# Side-chain chemistry of a minibinder against an Xre family protein

A surface that mixes hydroxyl groups, exposed backbone and arginines with a few nonpolar side chains poses a chemical problem: a binder must cover it while compensating for the hydrogen bonds to water that it displaces. Here that surface belonged to a putative Xre family DNA-binding protein from Mycobacteriales. All structures and binding outcomes were computed, not measured.

Target sequence: MPAGKLDDYAPDRVKLIRERSGVSLREIAARCGVTVGTVRSWEAGRLTPSETNGVKLASALRVHVAEFTNTPRNQPTLRQMRQWLGWSGAVAADKAGIGVTPVYTAESYTSPIPERIQIALADAYGVNSDAIVAAWKRGQQRAFGDISQS

Starting binder sequence: SLSEEEKEKIAQFLFEEYQKKIGGGAKLDIDKATQFFFDNLEELAEKMKKHFKEQGASEALQNISAKHDAEELVNIFTEEVEEKIAEQ

Folding the sequences together gives this model.
């Protein structure tokens, strides 16, 4: 499966956070295990970080990964919940003890999540099922707006 | 992911394409190389797929995608450019 990219990424926030921190591009690159060219590309908005590199970048800058997005930390979409853990859909499925298809189906926001899947994701993500449903609804609203369903 | 051998093949391909663009005697510059990469990313990805398919390379190399692999590709390419700069 191809690696996902951070949703709602805000490169101008990354640049501001790094500049305020005083940490050099070389040090950020070293902490993330990437080249300076890659970090420059993230800050320029030419490149959106993957889920795993987004968490590494957040750790390198000593902030939460939500700081690199326009999404409030307490209002993630369902897909952002796993992205902010640094998890691919496959990793999330493994942690939840379910198949990968239910993870991606839930993140399509096209149909309600079966209760069994809500419980499994809630346990894996360390939240309650109400938080899973709320995050799903936020994802549906962002993907389809206030009038939605497909 | 890509094995170290697969990454080396990608690095070699991308660096050769860049050298074709700038000429073999031109001084290497990481910022210009990065700009070249993004200006030509879709063409480079298509050329890579064709090249590795003709060579019978691994499935991973034959399925390189500009849309999904750009982060890994730019990292591989710029690492190679930096290595070549250090050799100058």

The 88-residue minibinder met the target through its second and fourth helices. Each trial mutated one binder residue in the parent, the best design up to that point.

## Glu71 to Leu

Binder Glu71, on helix 4, hydrogen-bonded to target Trp42, Ser50 and Asn53 and lay against Leu47 and Pro49. Mutation to Leu yielded a far looser predicted binder. No reliable pose emerged, probably because leucine cannot make those hydrogen bonds.

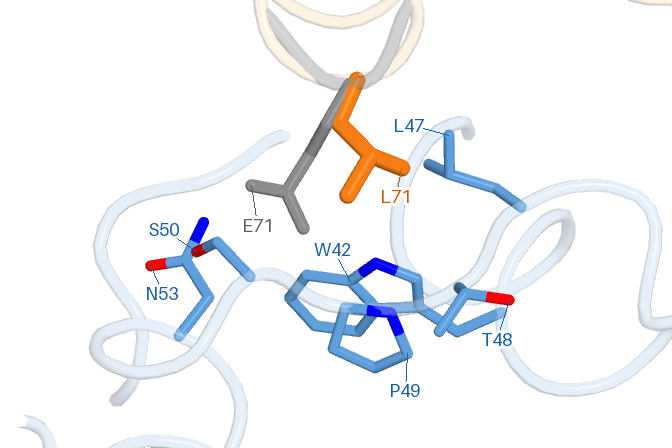
Glu71 (gray) to Leu (orange), overlaid on the parent's pose, with target Trp42, Ser50 and Asn53 in blue. Throughout, dashed lines are the polar contacts of just the one model drawn; only those that persist from model to model count as bonds in the text.

## Thr78 to Ser

Binder Thr78, on helix 4, hydrogen-bonded to target Thr35 and rested against it. With Ser there, predicted affinity fell sharply. The binder could not be placed confidently. Serine keeps the hydroxyl but lacks the methyl group, suggesting that a hydroxyl alone was insufficient.

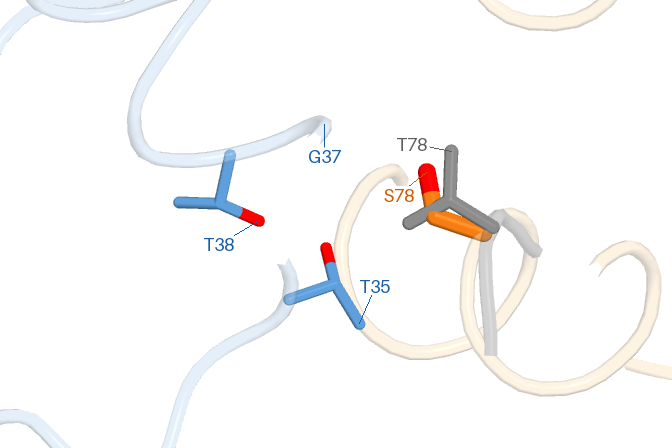
Thr78 to Ser, with target Thr35, Gly37 and Thr38.

## Glu71 to Met

Met replaced binder Glu71, the hydrogen-bonding partner of target Trp42, Ser50 and Asn53. In predicted binding, the variant was far inferior to the parent. Its pose was uncertain; a flexible chain of similar length apparently could not stand in for the carboxylate.

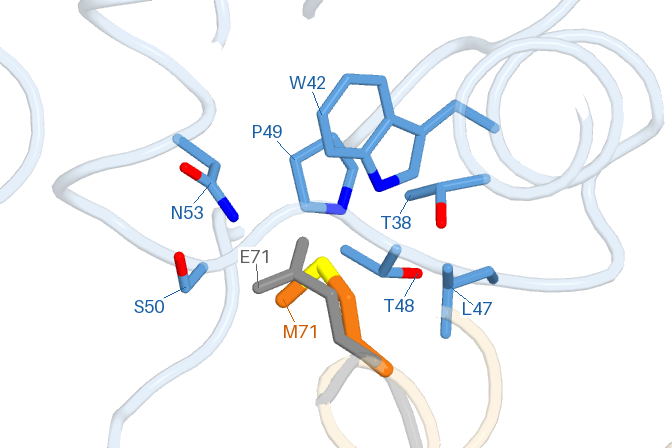
Glu71 to Met, overlaid on the parent's pose, with target Trp42, Ser50 and Asn53.

## Val74 to Phe

Binder Val74, on helix 4, only grazed target Thr38 and Leu47. Introducing Phe gave much tighter predicted binding. The ring packed against target Gly37, Thr38 and Leu47, probably filling space that valine left open beside the glycine. Elsewhere, binder Glu79 gained contact with target Thr35, while binder Asp31 lost its salt bridge to target Arg40. This variant became the parent.

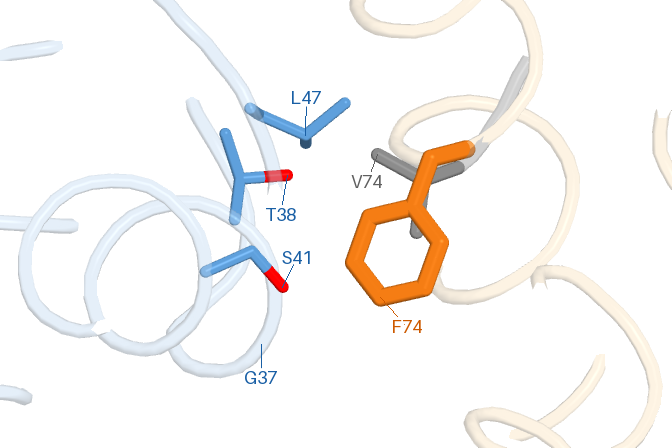
Val74 to Phe, with target Gly37, Thr38 and Leu47.

## Phe38 to Tyr

Binder Phe38, on helix 2, lay against target Ser41, Arg46 and Leu47. Mutation to Tyr yielded a much weaker predicted binder. No dependable pose was found, perhaps because the added hydroxyl lacked room or a polar partner.

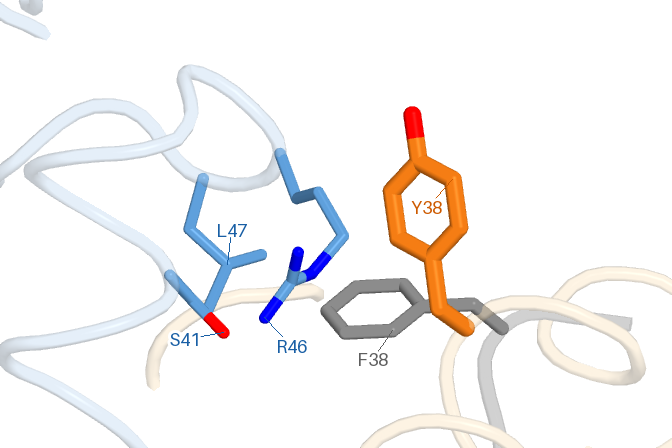
Phe38 to Tyr, with target Ser41, Arg46 and Leu47.

## Glu82 to His

Binder Glu82, on helix 4, made only glancing contact with target Thr35. When it became His, predicted affinity dropped steeply. Histidine held no stable target contact, and binder Glu71 lost its hydrogen bond to the backbone of target Ser50. The effect may have been indirect, since the local contacts did not explain its size.

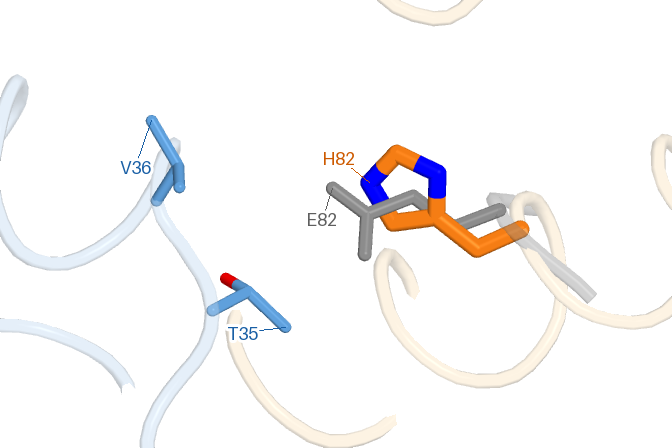
Glu82 to His, with target Thr35 and Val36.

## Asn75 to Thr

Binder Asn75, on helix 4, touched target Val34 and hydrogen-bonded to Thr38 and Thr35, including the latter's backbone. Mutation to Thr left the binder far inferior to the parent in modelled binding. Its placement was unreliable, plausibly because the shorter, branched side chain could not reproduce the amide's bonding as both donor and acceptor.

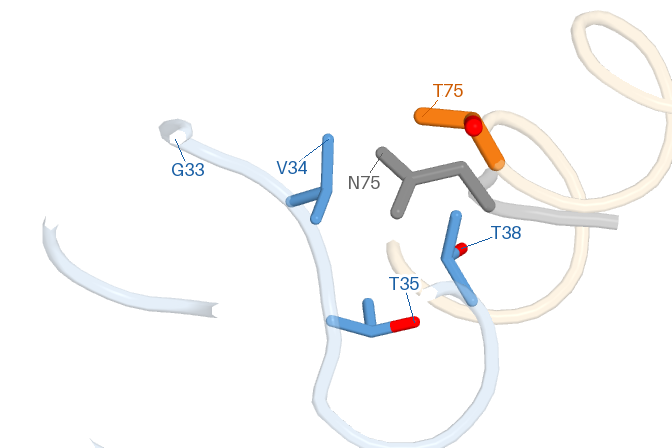
Asn75 to Thr, with target Val34, Thr35 and Thr38.

## Phe38 to Leu

Leu replaced binder Phe38, whose ring covered target Ser41, Arg46 and Leu47. Much looser predicted binding followed. No convincing pose remained, suggesting that hydrophobicity was insufficient without the ring's broad, flat face.

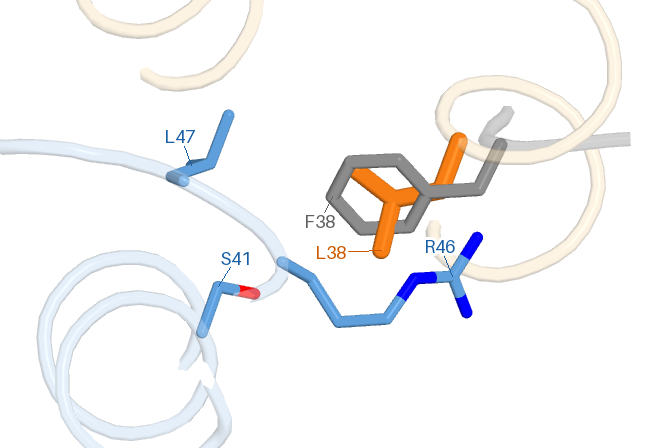
Phe38 to Leu, with target Ser41, Arg46 and Leu47.

## Phe38 to Glu

Binder Phe38, in contact with target Ser41, Arg46 and Leu47, was next mutated to Glu. This yielded a far looser predicted binder, with no well-defined pose. Any attraction to the target arginine apparently failed to repay the lost ring packing.

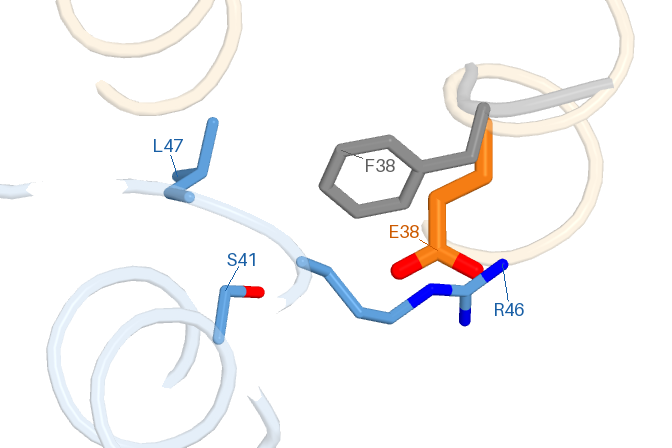
Phe38 to Glu, overlaid on the parent's pose, with target Ser41, Arg46 and Leu47.

## Gln35 to Asp

Binder Gln35, on helix 2, scarcely reached target Arg46. With Asp there, predicted affinity climbed. The carboxylate formed a salt bridge with that arginine, a pairing unavailable to the neutral amide and the likely source of the gain. Asp35 joined Phe74 in the parent.

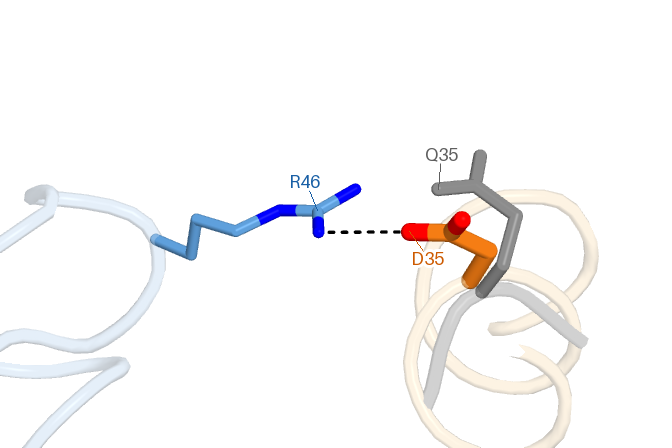
Gln35 to Asp, with target Arg46.

## Glu71 to Leu, alongside Asp35 and Phe74

In this parent, Glu71 still hydrogen-bonded to target Trp42, Ser50 and Asn53. Mutation to Leu made predicted binding far inferior. The pose was again uncertain, implying that the added contacts could not compensate for losing this polar network.

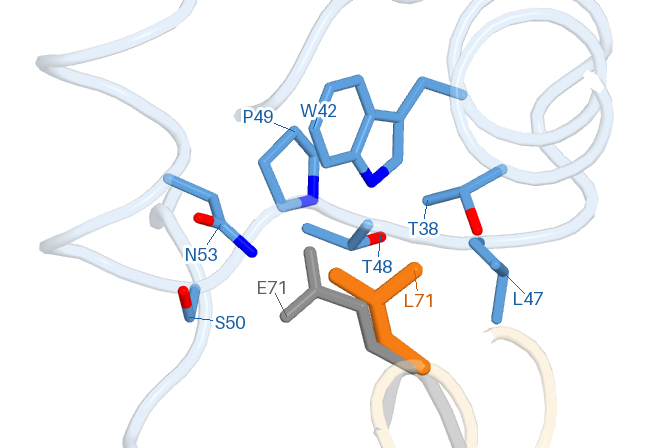
Glu71 to Leu, overlaid on the parent's pose, with target Trp42, Ser50 and Asn53.

## Asp35 to Thr

Binder Asp35 was salt-bridged to target Arg46. Introducing Thr gave looser predicted binding. Threonine kept no steady contact with the target, presumably because a neutral hydroxyl attracts arginine less than a carboxylate does.

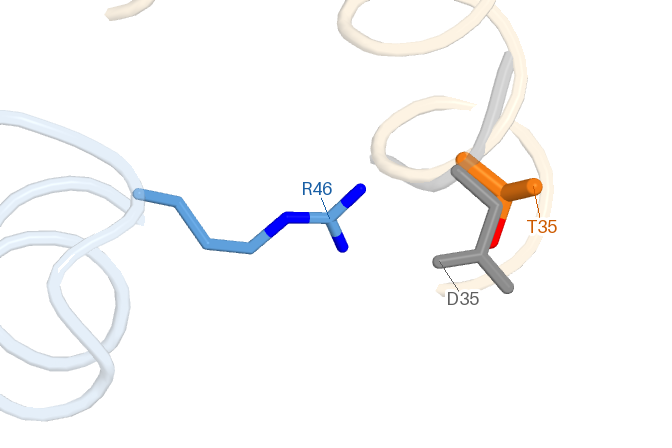
Asp35 to Thr, with target Arg46.

## Asp35 to Pro

Pro replaced binder Asp35, the charged partner of target Arg46. The mutation yielded a weaker predicted binder. Proline made no lasting target contact, and binder Phe38 lost its packing against target Ser41. Besides removing the charge, proline may have distorted helix 2.

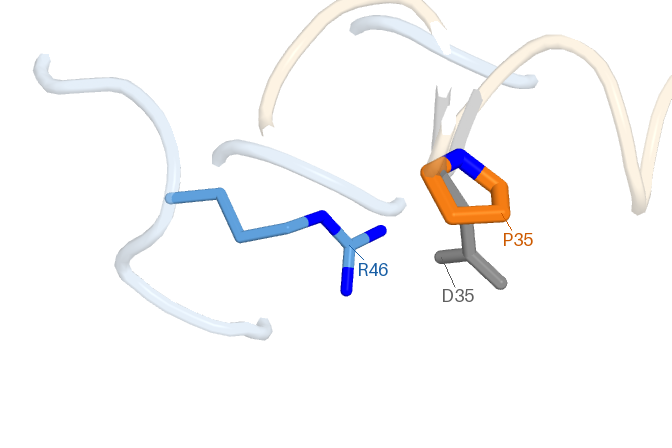
Asp35 to Pro, with target Arg46.

## Glu82 to Asp

Binder Glu82, which only brushed target Thr35, was shortened to Asp. Predicted affinity rose. Aspartate kept the negative charge and touched that threonine just as lightly, so the contacts did not explain the gain. Asp82 was carried forward in the parent.

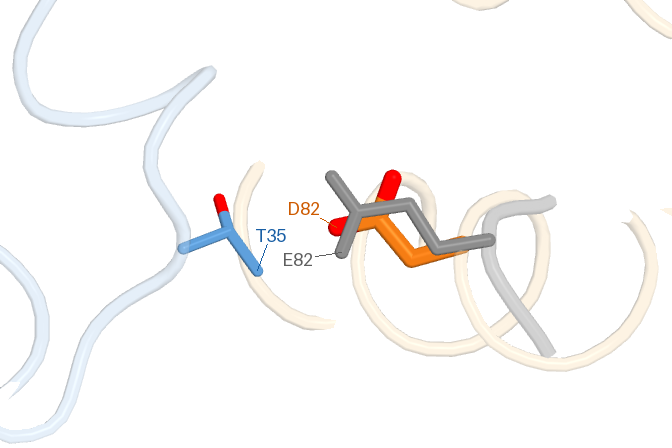
Glu82 to Asp, with target Thr35.

## Phe74 to Val

Binder Phe74 rested on target Gly37, Thr38 and Leu47. Returning it to Val made the binder inferior to the parent in predicted binding. Valine merely skimmed target Thr38, Ser41 and Leu47, and binder Thr78 and Glu79 no longer packed against target Thr35. A new salt bridge from binder Asp39 to target Arg46 apparently did not offset the lost packing.

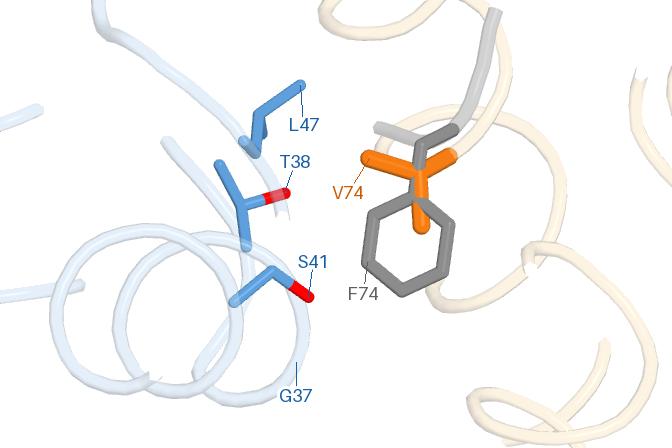
Phe74 to Val, with target Gly37, Thr38, Ser41 and Leu47.

## Thr78 to Ile

Binder Thr78 engaged target Thr35 through both packing and a hydrogen bond. Introducing Ile gave far looser predicted binding. Isoleucine preserved the packing but not the bond, and binder Glu79 lost its contact with the same residue. Together with the serine variant, this suggested that the position needed both hydroxyl and methyl groups.

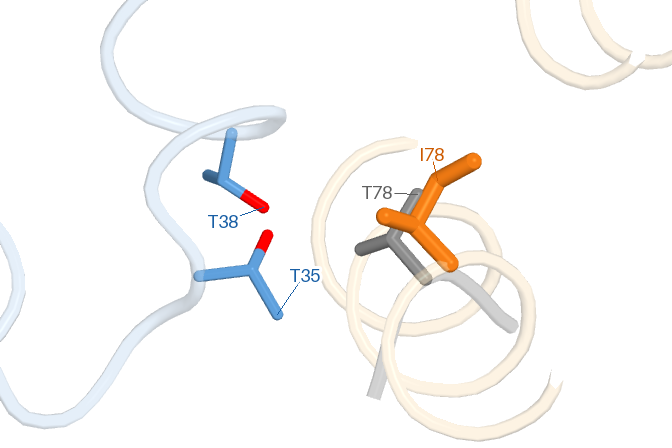
Thr78 to Ile, with target Thr35 and Thr38.

## Asp35 to Leu

Binder Asp35, paired with target Arg46, was mutated to Leu. This yielded a much looser predicted binder. Leucine found no stable target contact. The missing salt bridge probably contributed, although the contacts did not show why the penalty was larger than for threonine or proline.

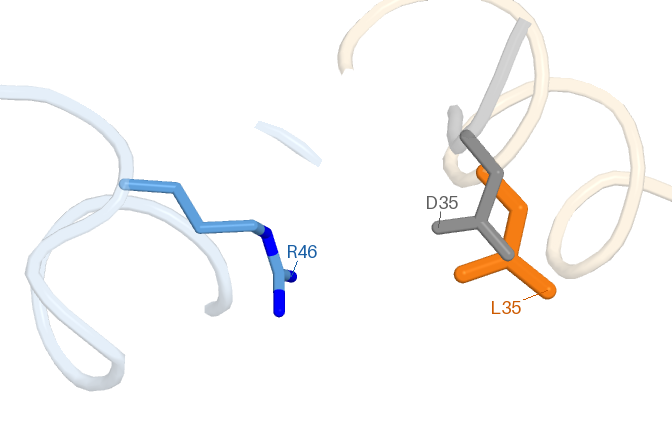
Asp35 to Leu, with target Arg46.

## Glu71 to Lys

Lys replaced binder Glu71, which hydrogen-bonded to target Trp42, Ser50 and Asn53. Predicted affinity fell steeply, and no trustworthy pose emerged. Lysine's amine donates hydrogen bonds whereas glutamate accepts them, so, like leucine and methionine, it probably left the target's donors unsatisfied.

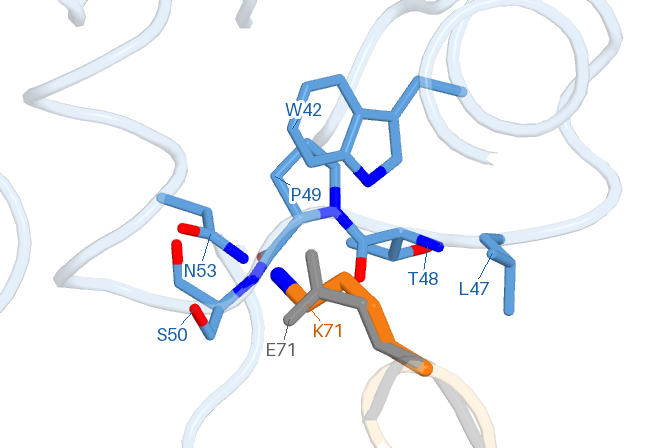
Glu71 to Lys, overlaid on the parent's pose, with target Trp42, Ser50 and Asn53.

## Gln35 to Asp, Val74 to Phe and Glu82 to Asp combined

The best design carried these three mutations. It was predicted to bind far better than the starting design, and its interface was modelled with confidence.

Final binder sequence: SLSEEEKEKIAQFLFEEYQKKIGGGAKLDIDKATDFFFDNLEELAEKMKKHFKEQGASEALQNISAKHDAEELFNIFTEEVDEKIAEQ

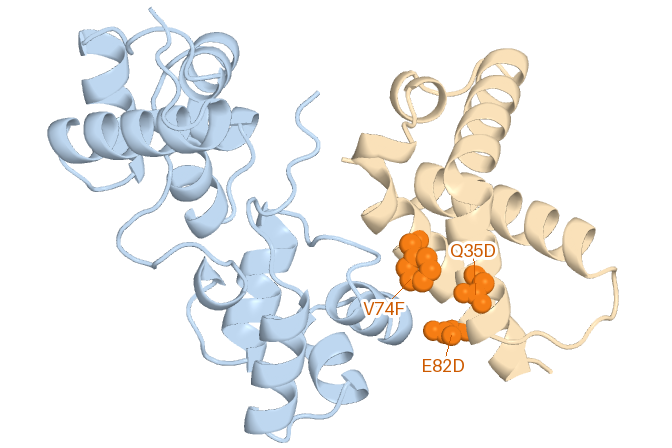
The final complex, with the target pale blue, the binder pale orange, and binder Asp35, Phe74 and Asp82 as orange spheres.

The predictions favored a binder that met the target's polar groups precisely from helix 4. Glu71 offered a carboxylate to target Trp42, Ser50 and Asn53, Asn75 an amide to target Thr35 and Thr38, and Thr78 both a hydroxyl and packing to target Thr35. They also favored phenylalanine at two binder positions, 38 against target Ser41, Arg46 and Leu47, and 74 against target Gly37, Thr38 and Leu47. Aspartate was preferred at binder position 35, where it paired with target Arg46, and at 82, for reasons that remained unclear.

Among the substitutions tried in the binder, the predictions argued against nonpolar or positive side chains at 71, threonine at 75, loss of either the hydroxyl or the methyl at 78, uncharged residues at 35 and histidine at 82. They likewise disfavored giving up either aromatic ring, or even adding a hydroxyl to the ring at 38.